The target is a bacterial pyridine nucleotide-disulphide oxidoreductase dimerisation domain-containing protein.

Target sequence: MFDLAIARTGLRDRDAVGFRPVTVASVADDHKANYPGAHPIHLRVTGDAQTGRLLGAQLVGHRESAVHKRVDVFATAIHHGMAVADVEDLDLSYTPPLGSPYDAVQVATHDWAQQHGT

Starting minibinder sequence: QSLVDRLFDALENDMIFTFEDDDGRTYRIDLDFEDPEHNTFVLVAVSDDITIPLRWDPNKSVTVKVFDEDGNELVDRTYRGEPSATVTVEFNQ

Computed backbone of the complex, before any changes:
């Protein structure tokens, strides 16, 4: 039995010619209040270790975890040439009623930036 | 290897996704984007069917193939000039 959303935007490591791609894995809850057991979102963020530029993102989560909306944040950031750290700094809305002030997008970009400091 | 790990391996490598239904039958979904560097997509997979709501560059193509456990090709579709599409595969016995 499976009930999954699987998404990708941007570059894989093999496609990142001219960059120094580094991918960091993260897991964060989708923050569904009032339900027992929030659903995890698994994220892989790829950034350029030389410049800190966001290159790509891959997400796997429950079909109800708004994975499509989250991948679009990464796609927009890539389109505008944002650094991974810039995505972390975005003033994103969070999902009521118990929404976290730290969305899964920001967990993953924070984890990347912590590991690489760029 | 967990299902999540296999799905990330597919996303990183060949874009070939394998799923198993409740009867133990397997299905394979092959996604082939003309330009994989600039396509954003979401694949939604539920054990009763598979829905592929795709969004991609309308000047590029995507080919979707779906195979059953016996190697029969259930879907072979190429989309071009469309900004998005949804492909639904119903798994009938």
């Amino acid at each position: 039995m499976f009930d999954l959303a699987i998404a990708r935007t941007g570059l894989r490591d093999r496609d990142a010619v001219g960059f120094r791609p580094v991918t960091v894995a993260s897991v964060a809850d989708d923050h569904k209040a009032n339900y027992p057991g929030a659903h995890p979102i698994h994220l892989r963020v790829t950034g350029d270790a030389q410049t800190g530029r966001l290159l790509g993102a891959q997400l796997v989560g429950h079909r109800e975890s708004a994975v499509h909306k989250r991948v679009d944040v990464f796609a927009t950031a890539i389109h505008h040439g944002m650094a991974v750290a810039d995505v972390e700094d975005l003033d994103l809305s969070y999902t009521p009623p118990l929404g976290s002030p730290y969305d899964a997008v920001q967990v993953a970009t924070h984890d990347w930036a912590q590991q690489h400091g760029t | 290897q967990s299902l999540v790990d296999r799905l990330f391996d597919a996303l990183e490598n060949d874009m070939i996704f394998t799923f198993e239904d409740d009867d133990g039958r397997t299905y394979r979904i092959d996604l082939d984007f003309e330009d994989p560097e600039h396509n954003t997509f979401v694949l939604v997979a539920v054990s009763d069917d598979i829905t592929i709501p795709l969004r991609w560059d309308p000047n590029k193509s995507v080919t979707v193939k779906v195979f059953d456990e016996d190697g029969n090709e259930l879907v072979d579709r190429t989309y071009r000039g469309e900004p998005s599409a949804t492909v639904t595969v119903e798994f009938n016995q």

All structures and effects on binding described here are computational predictions, not measurements.

The first step is F8M/L11T, in the binder's first helix. Phe8 rests against target residues His42 to Arg44 and Gln58 to Val60, and Leu11 against the target's Ile6 and Gln58. Predicted affinity is about the same, so the starting design remains the parent sequence, which is replaced only when a variant comes out ahead. Met8 covers the same patch, while Thr11 trades the Ile6 contact for hydrogen bonds to target Arg8 and Gln58. A long, flexible hydrophobic side chain can apparently stand in for the ring.

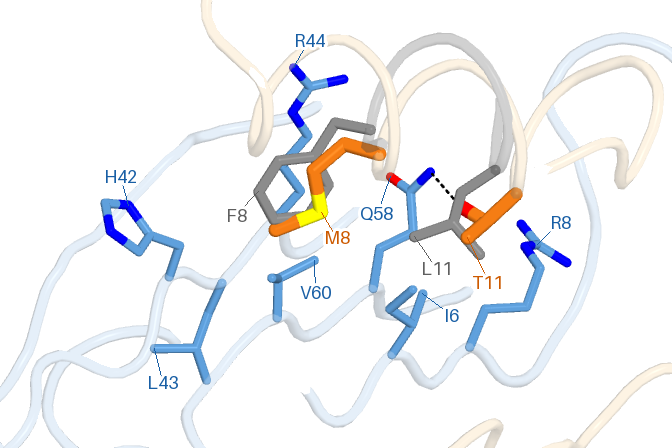
F8M/L11T, with old side chains in gray, new ones in orange and target residues, including Ile6, Arg8, Arg44 and Gln58, in blue. Dashes in these pictures mark polar contacts in a single prediction; some don't hold up in repeat predictions, and the text doesn't count them.

T40Q/L43F alters the binder's third strand, which pairs with a target strand. Thr40 hydrogen bonds to target Thr9 and touches Val71, while Leu43 meets target Ile6 through backbone and side chain. The prediction is essentially unchanged. Gln40 gives up Val71 but bonds to target Asp72, and Phe43 keeps both Ile6 interactions. The preserved strand pairing may be why the larger side chains are tolerated.

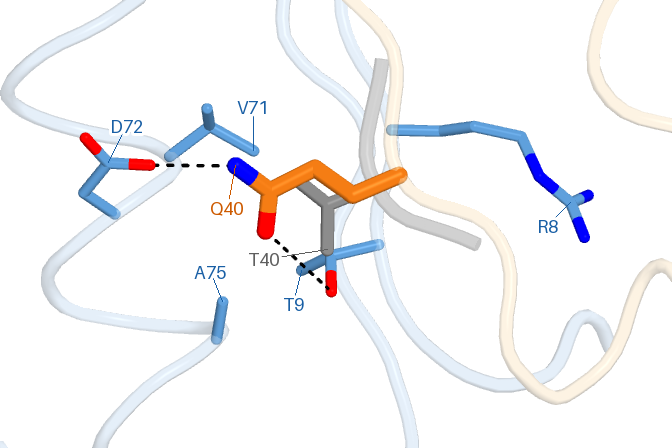
T40Q beside target Thr9, Val71 and Asp72.

On the same strand, V42Y/V44T replaces Val42, which touches target Ala7 and His68, and Val44, which touches target Ala5. The variant comes out level with the parent sequence. Tyr42 also reaches the target's Ala5 and Val67, and Thr44 hydrogen bonds to its Leu4 backbone. Contacts lost elsewhere, with target Met1 and Ile6, may cancel these gains.

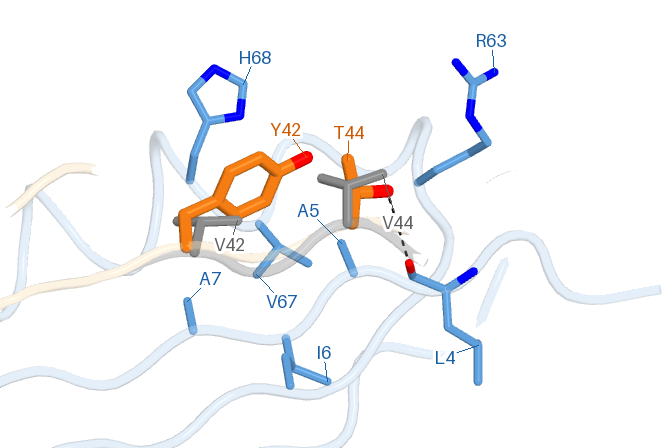
V42Y/V44T with target Leu4, Ala5, Ala7, Val67 and His68.

In F19L/V46D, the mutations fall on first-strand Phe19, which contacts target Phe2 and Ile6, and third-strand Val46, which lies against target Arg63. The pair is expected to enhance affinity, and this variant becomes the parent sequence. Leu19 retains only Phe2, and Asp46 stays against Arg63. A negative charge beside that arginine could help, although no salt bridge is modelled. The contacts do not explain the gain, and neither mutation can be credited alone.

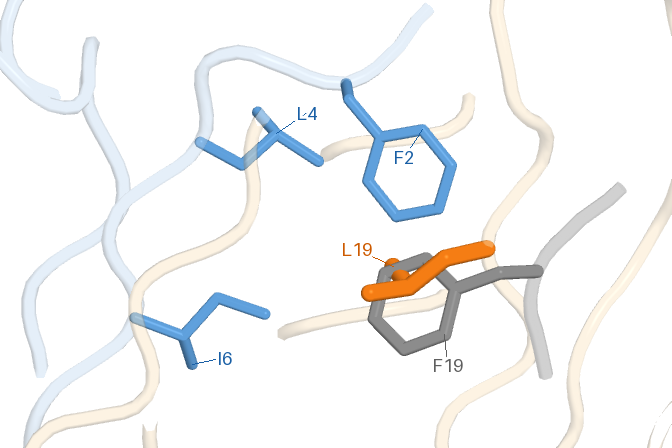
F19L near target Phe2, Leu4 and Ile6.

N39D/A45G acts on two third-strand positions. In the new parent sequence, Asn39 hydrogen bonds to target Arg8, while Ala45 touches target Phe2 and pairs with the backbone of Asp3 and Leu4. Predicted affinity is lower. Asp39 loses the Arg8 bond despite its complementary charge, and Gly45 keeps only the Leu4 pairing. Glycine removes a methyl group and adds flexibility, which may loosen the strand, but either mutation could be responsible.

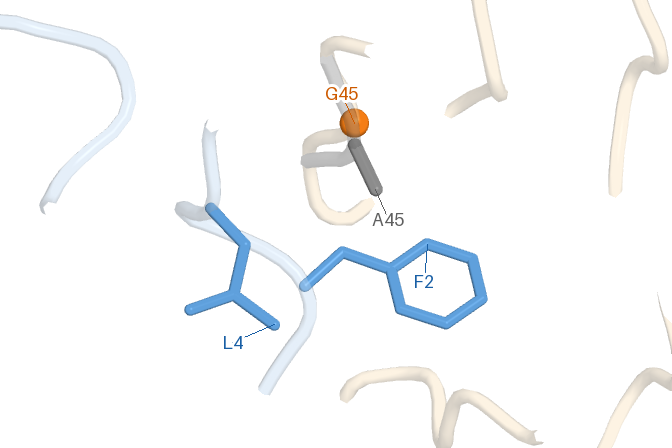
A45G opposite target Phe2 and Leu4.

M15G/N39D combines the same replacement of Asn39 with a mutation of Met15, a binder loop residue that also contacts target Arg8. This variant is predicted to bind more weakly. Gly15 makes no lasting contact, and Asp39 only grazes the target. Removing two partners of Arg8 together is a plausible cause.

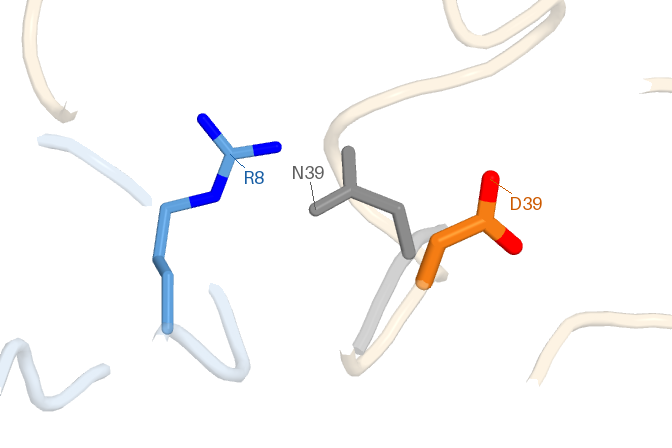
N39D and target Arg8.

The next step, L11F/N39E, enlarges binder Leu11, which sits among target Ile6, Arg8 and Gln58, and puts a longer acid in place of Asn39, the hydrogen-bond partner of Arg8. It comes out behind in the prediction. Phe11 adds a contact with target Ala7, but Glu39 fails to engage Arg8. Every variant with an acid at position 39 loses that bond and falls behind, which suggests a shared cause, though each carries a second mutation.

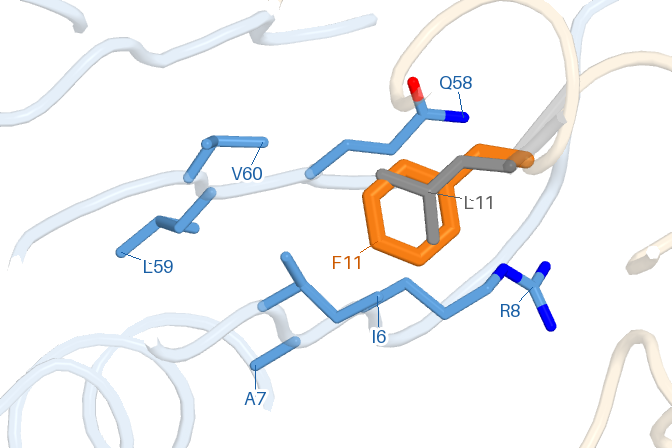
L11F among target Ile6, Ala7, Arg8 and Gln58.

V4L/V44L lengthens two binder valines. Val4 in the helix touches target His42, and Val44 now only skims target Leu4, Ala5 and Arg63. No clear change in affinity is expected. Leu4 extends to target Val60, and Leu44 settles against Ala5 and Arg63. These extra contacts may be too peripheral to matter.

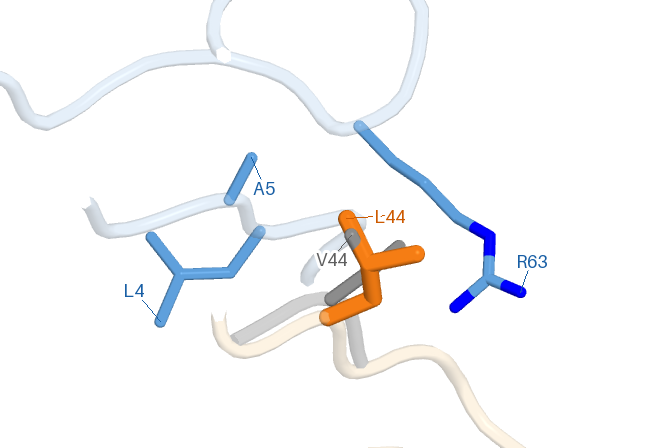
V44L alongside target Leu4, Ala5 and Arg63.

E12Q/M15D moves a negative charge from the binder's helix to the following loop. Glu12 forms a salt bridge with target Arg44 and a backbone hydrogen bond to target Arg12, and Met15 leans on target Arg8. Predicted affinity holds steady. Gln12 hydrogen bonds to the target's Arg44 and Gln58, while Asp15 forms salt bridges with its Arg8 and Arg12. This looks like an even exchange of interactions on a positively charged surface.

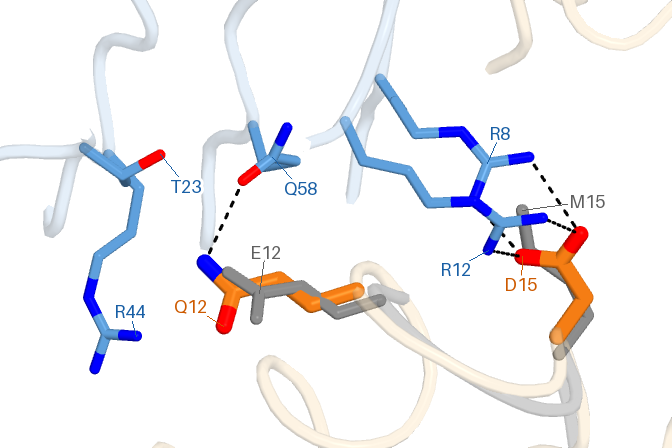
E12Q/M15D with target Arg8, Arg12, Arg44 and Gln58.

M15E/E20L again replaces the methionine next to target Arg8, along with first-strand Glu20, which touches target Met1 and pairs with the Phe2 backbone. The combination is expected to reduce affinity. Glu15 gains a salt bridge to Arg8, while Leu20 touches Phe2 but loses both earlier interactions. Binder Glu12 also leaves target Arg44 and approaches the like-charged target Asp13. These shifts may together outweigh the new bridge, but the contacts single out no cause.

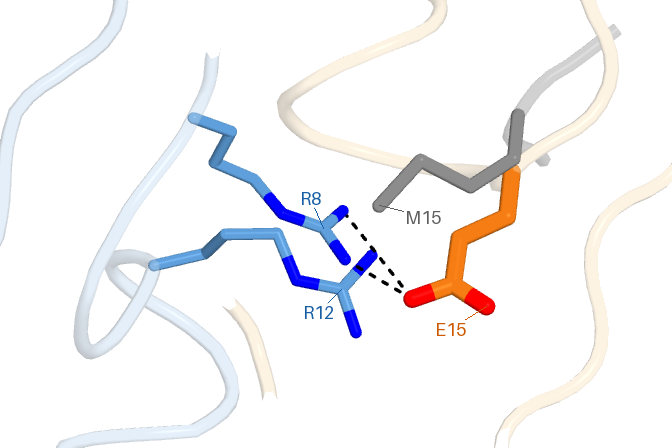
M15E near target Arg8 and Arg12.

F41Q/A45I returns to the third strand, where Phe41 lies along target Arg8 and pairs with its backbone, and Ala45 meets target Phe2, Asp3 and Leu4. The prediction puts it behind the parent sequence. Backbone pairing survives, Gln41 adds a hydrogen bond to Arg8, and Ile45 adds side-chain contact with Leu4, but binder Asn39 loses its Arg8 bond. That loss, or extra bulk at position 45, could account for the result.

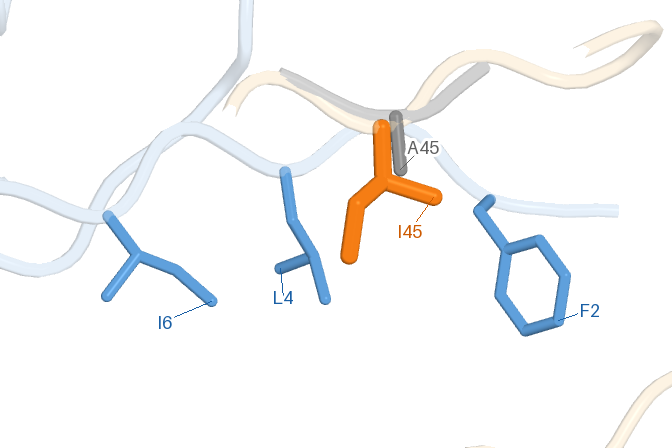
A45I facing target Phe2, Leu4 and Ile6.

L3F/Y27I changes Leu3 in the helix, which just brushes target Met1, and Tyr27 on the second strand, which contacts target Phe2. The variant is predicted to bind about as tightly as the parent sequence. Phe3 reaches target Leu4 and Ile27 keeps Phe2, so hydrophobic cover seems preserved. The salt bridge from binder Glu12 to target Arg44 disappears here too, suggesting that it is dispensable.

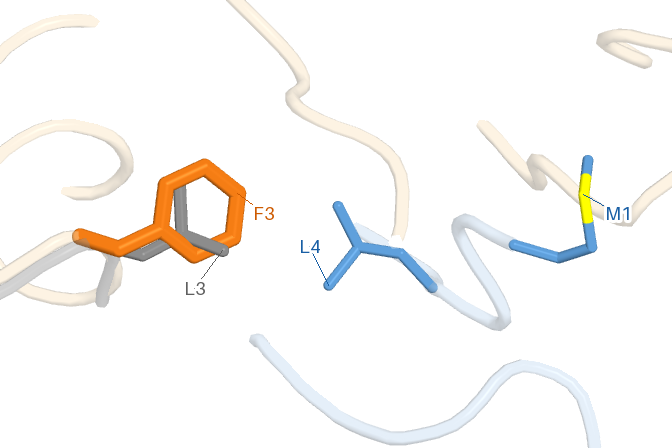
L3F beside target Met1 and Leu4.

With F41P/L43I, the mutations replace Phe41 and Leu43, which meet target Arg8 and Ile6, respectively, through both backbone and side chain. Predicted affinity scarcely moves, and neither mutation is kept. Both new residues retain those interactions. Proline has no amide hydrogen to donate, so the pairing at position 41 presumably uses its carbonyl, which may explain how a residue that often disrupts strands fits here.

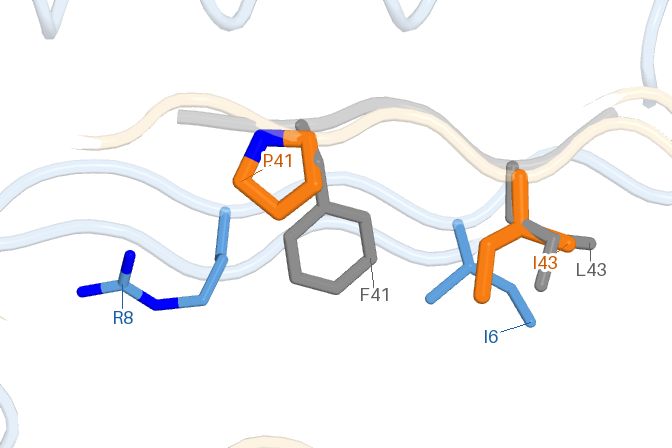
F41P/L43I opposite target Ile6 and Arg8.

F8V/M15Q shortens binder Phe8, which spans target His42, Leu43, Arg44, Gln58 and Val60, and makes Met15, beside target Arg8, polar. Weaker binding is predicted. Val8 reaches only Arg44 and Val60, and Gln15 leaves Arg8 to hydrogen bond with target Arg14. Valine is probably too short for a patch that phenylalanine and methionine both cover, although the loop mutation may contribute.

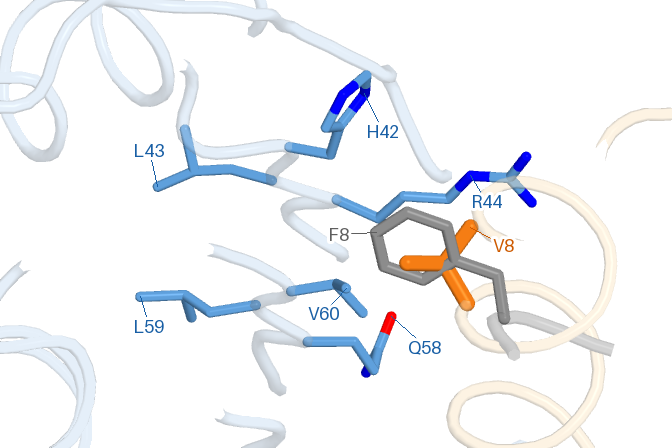
F8V with target His42, Leu43, Arg44, Gln58 and Val60.

F8Y/A45Y places tyrosine at Phe8, on that same patch, and at Ala45, next to target Phe2. Predicted affinity is much lower. Tyr8 hydrogen bonds to the backbone of target His42 and Leu43, and Tyr45 touches target Phe2 and Leu4. Meanwhile, binder Phe91 loses Phe2, binder Asn39 loses target Arg8, and binder Glu12 and Asp46 sit near target acids. The large ring at position 45 may displace its neighbors, and burying a hydroxyl at position 8 may be costly, but this step cannot separate the two.

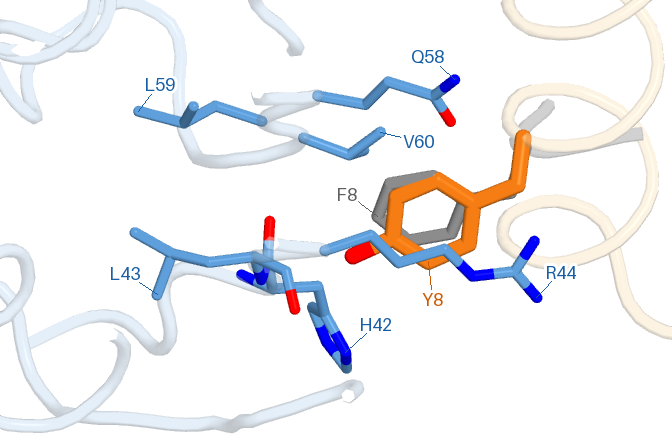
F8Y against target His42, Leu43, Arg44, Gln58 and Val60.

E20R/L43I reverses the charge of binder Glu20, which contacts target Met1 and the Phe2 backbone, and revisits binder Leu43, opposite target Ile6. The variant is predicted to bind more tightly and becomes the parent sequence. Arg20 keeps Met1 but loses the backbone bond, while Ile43 makes the same contacts as leucine, so the contacts offer no explanation. Isoleucine's preference for strands could help, as could a positive charge on an acidic binder. L43I made no difference alongside F41P, but neither step isolates it.

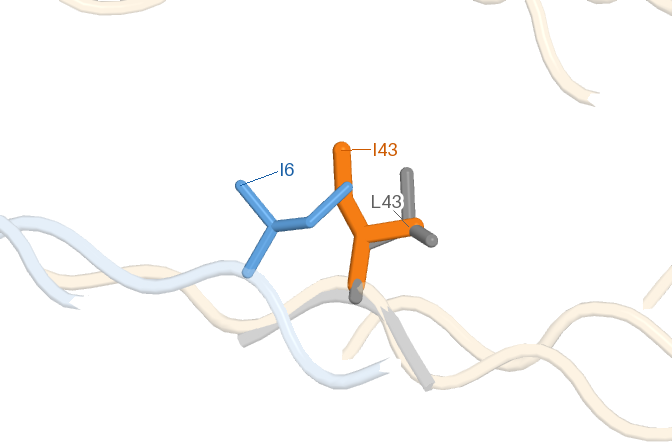
L43I next to target Ile6.

D21I/V42Y mutates first-strand Asp21, which touches target Phe2, and Val42, which rests on target Ala7 and His68. It is expected to reduce affinity and is not carried forward. Tyr42 gains no new partners, Ile21 hardly reaches Phe2, and binder Phe91 loses Phe2 as well. Binder Ala45 also drops its backbone bond to target Asp3. Since V42Y was tolerated in an earlier background, disturbance around Phe2 seems the likelier cause.

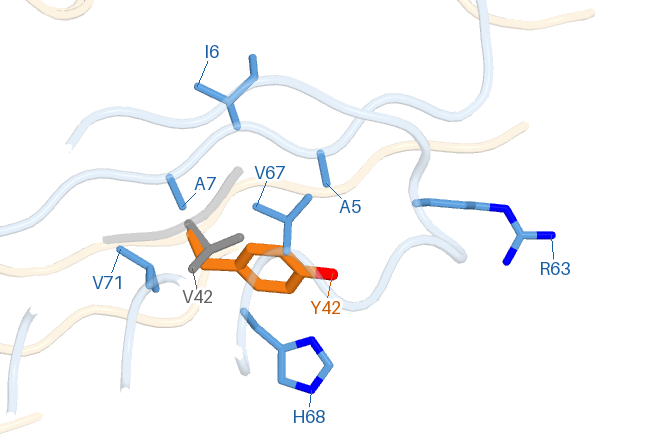
V42Y near target Ala5, Ala7, Val67 and His68.

The best design in the series carries F19L/E20R/L43I/V46D. It comes out far ahead of the starting design in the prediction, and its interface is modelled with confidence.

Final sequence: QSLVDRLFDALENDMIFTLRDDDGRTYRIDLDFEDPEHNTFVIVADSDDITIPLRWDPNKSVTVKVFDEDGNELVDRTYRGEPSATVTVEFNQ

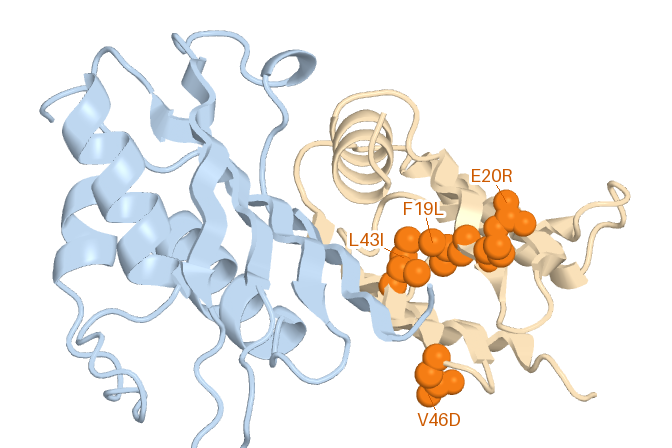
The final complex, with the target in pale blue, the binder in pale orange and the F19L/E20R/L43I/V46D side chains as orange spheres.

The predictions favor a binder whose strand pairs with target Asp3 to Arg8 through positions 41, 43 and 45. Position 43 suits a hydrophobic side chain against target Ile6, and position 45 does best as alanine. On the helix, position 8 calls for a large nonpolar residue, phenylalanine or methionine, while binder Leu7, Leu11 and Phe17 help cover target Ile6. Binder Leu19, Asp21, Ala45 and Phe91 surround target Phe2. Leu19 with Asp46, and Arg20 with Ile43, are favored as pairs, placing an acid by target Arg63 and an arginine by target Met1.

The predictions argue against acids at position 39, glycine or bulky residues at 45, valine or tyrosine at 8, and mutations that loosen the packing around target Phe2, though all of this evidence comes from paired mutations. Position 15 is safest as methionine against target Arg8, with aspartate tolerated alongside E12Q. Adding contacts or salt bridges does not reliably raise predicted affinity.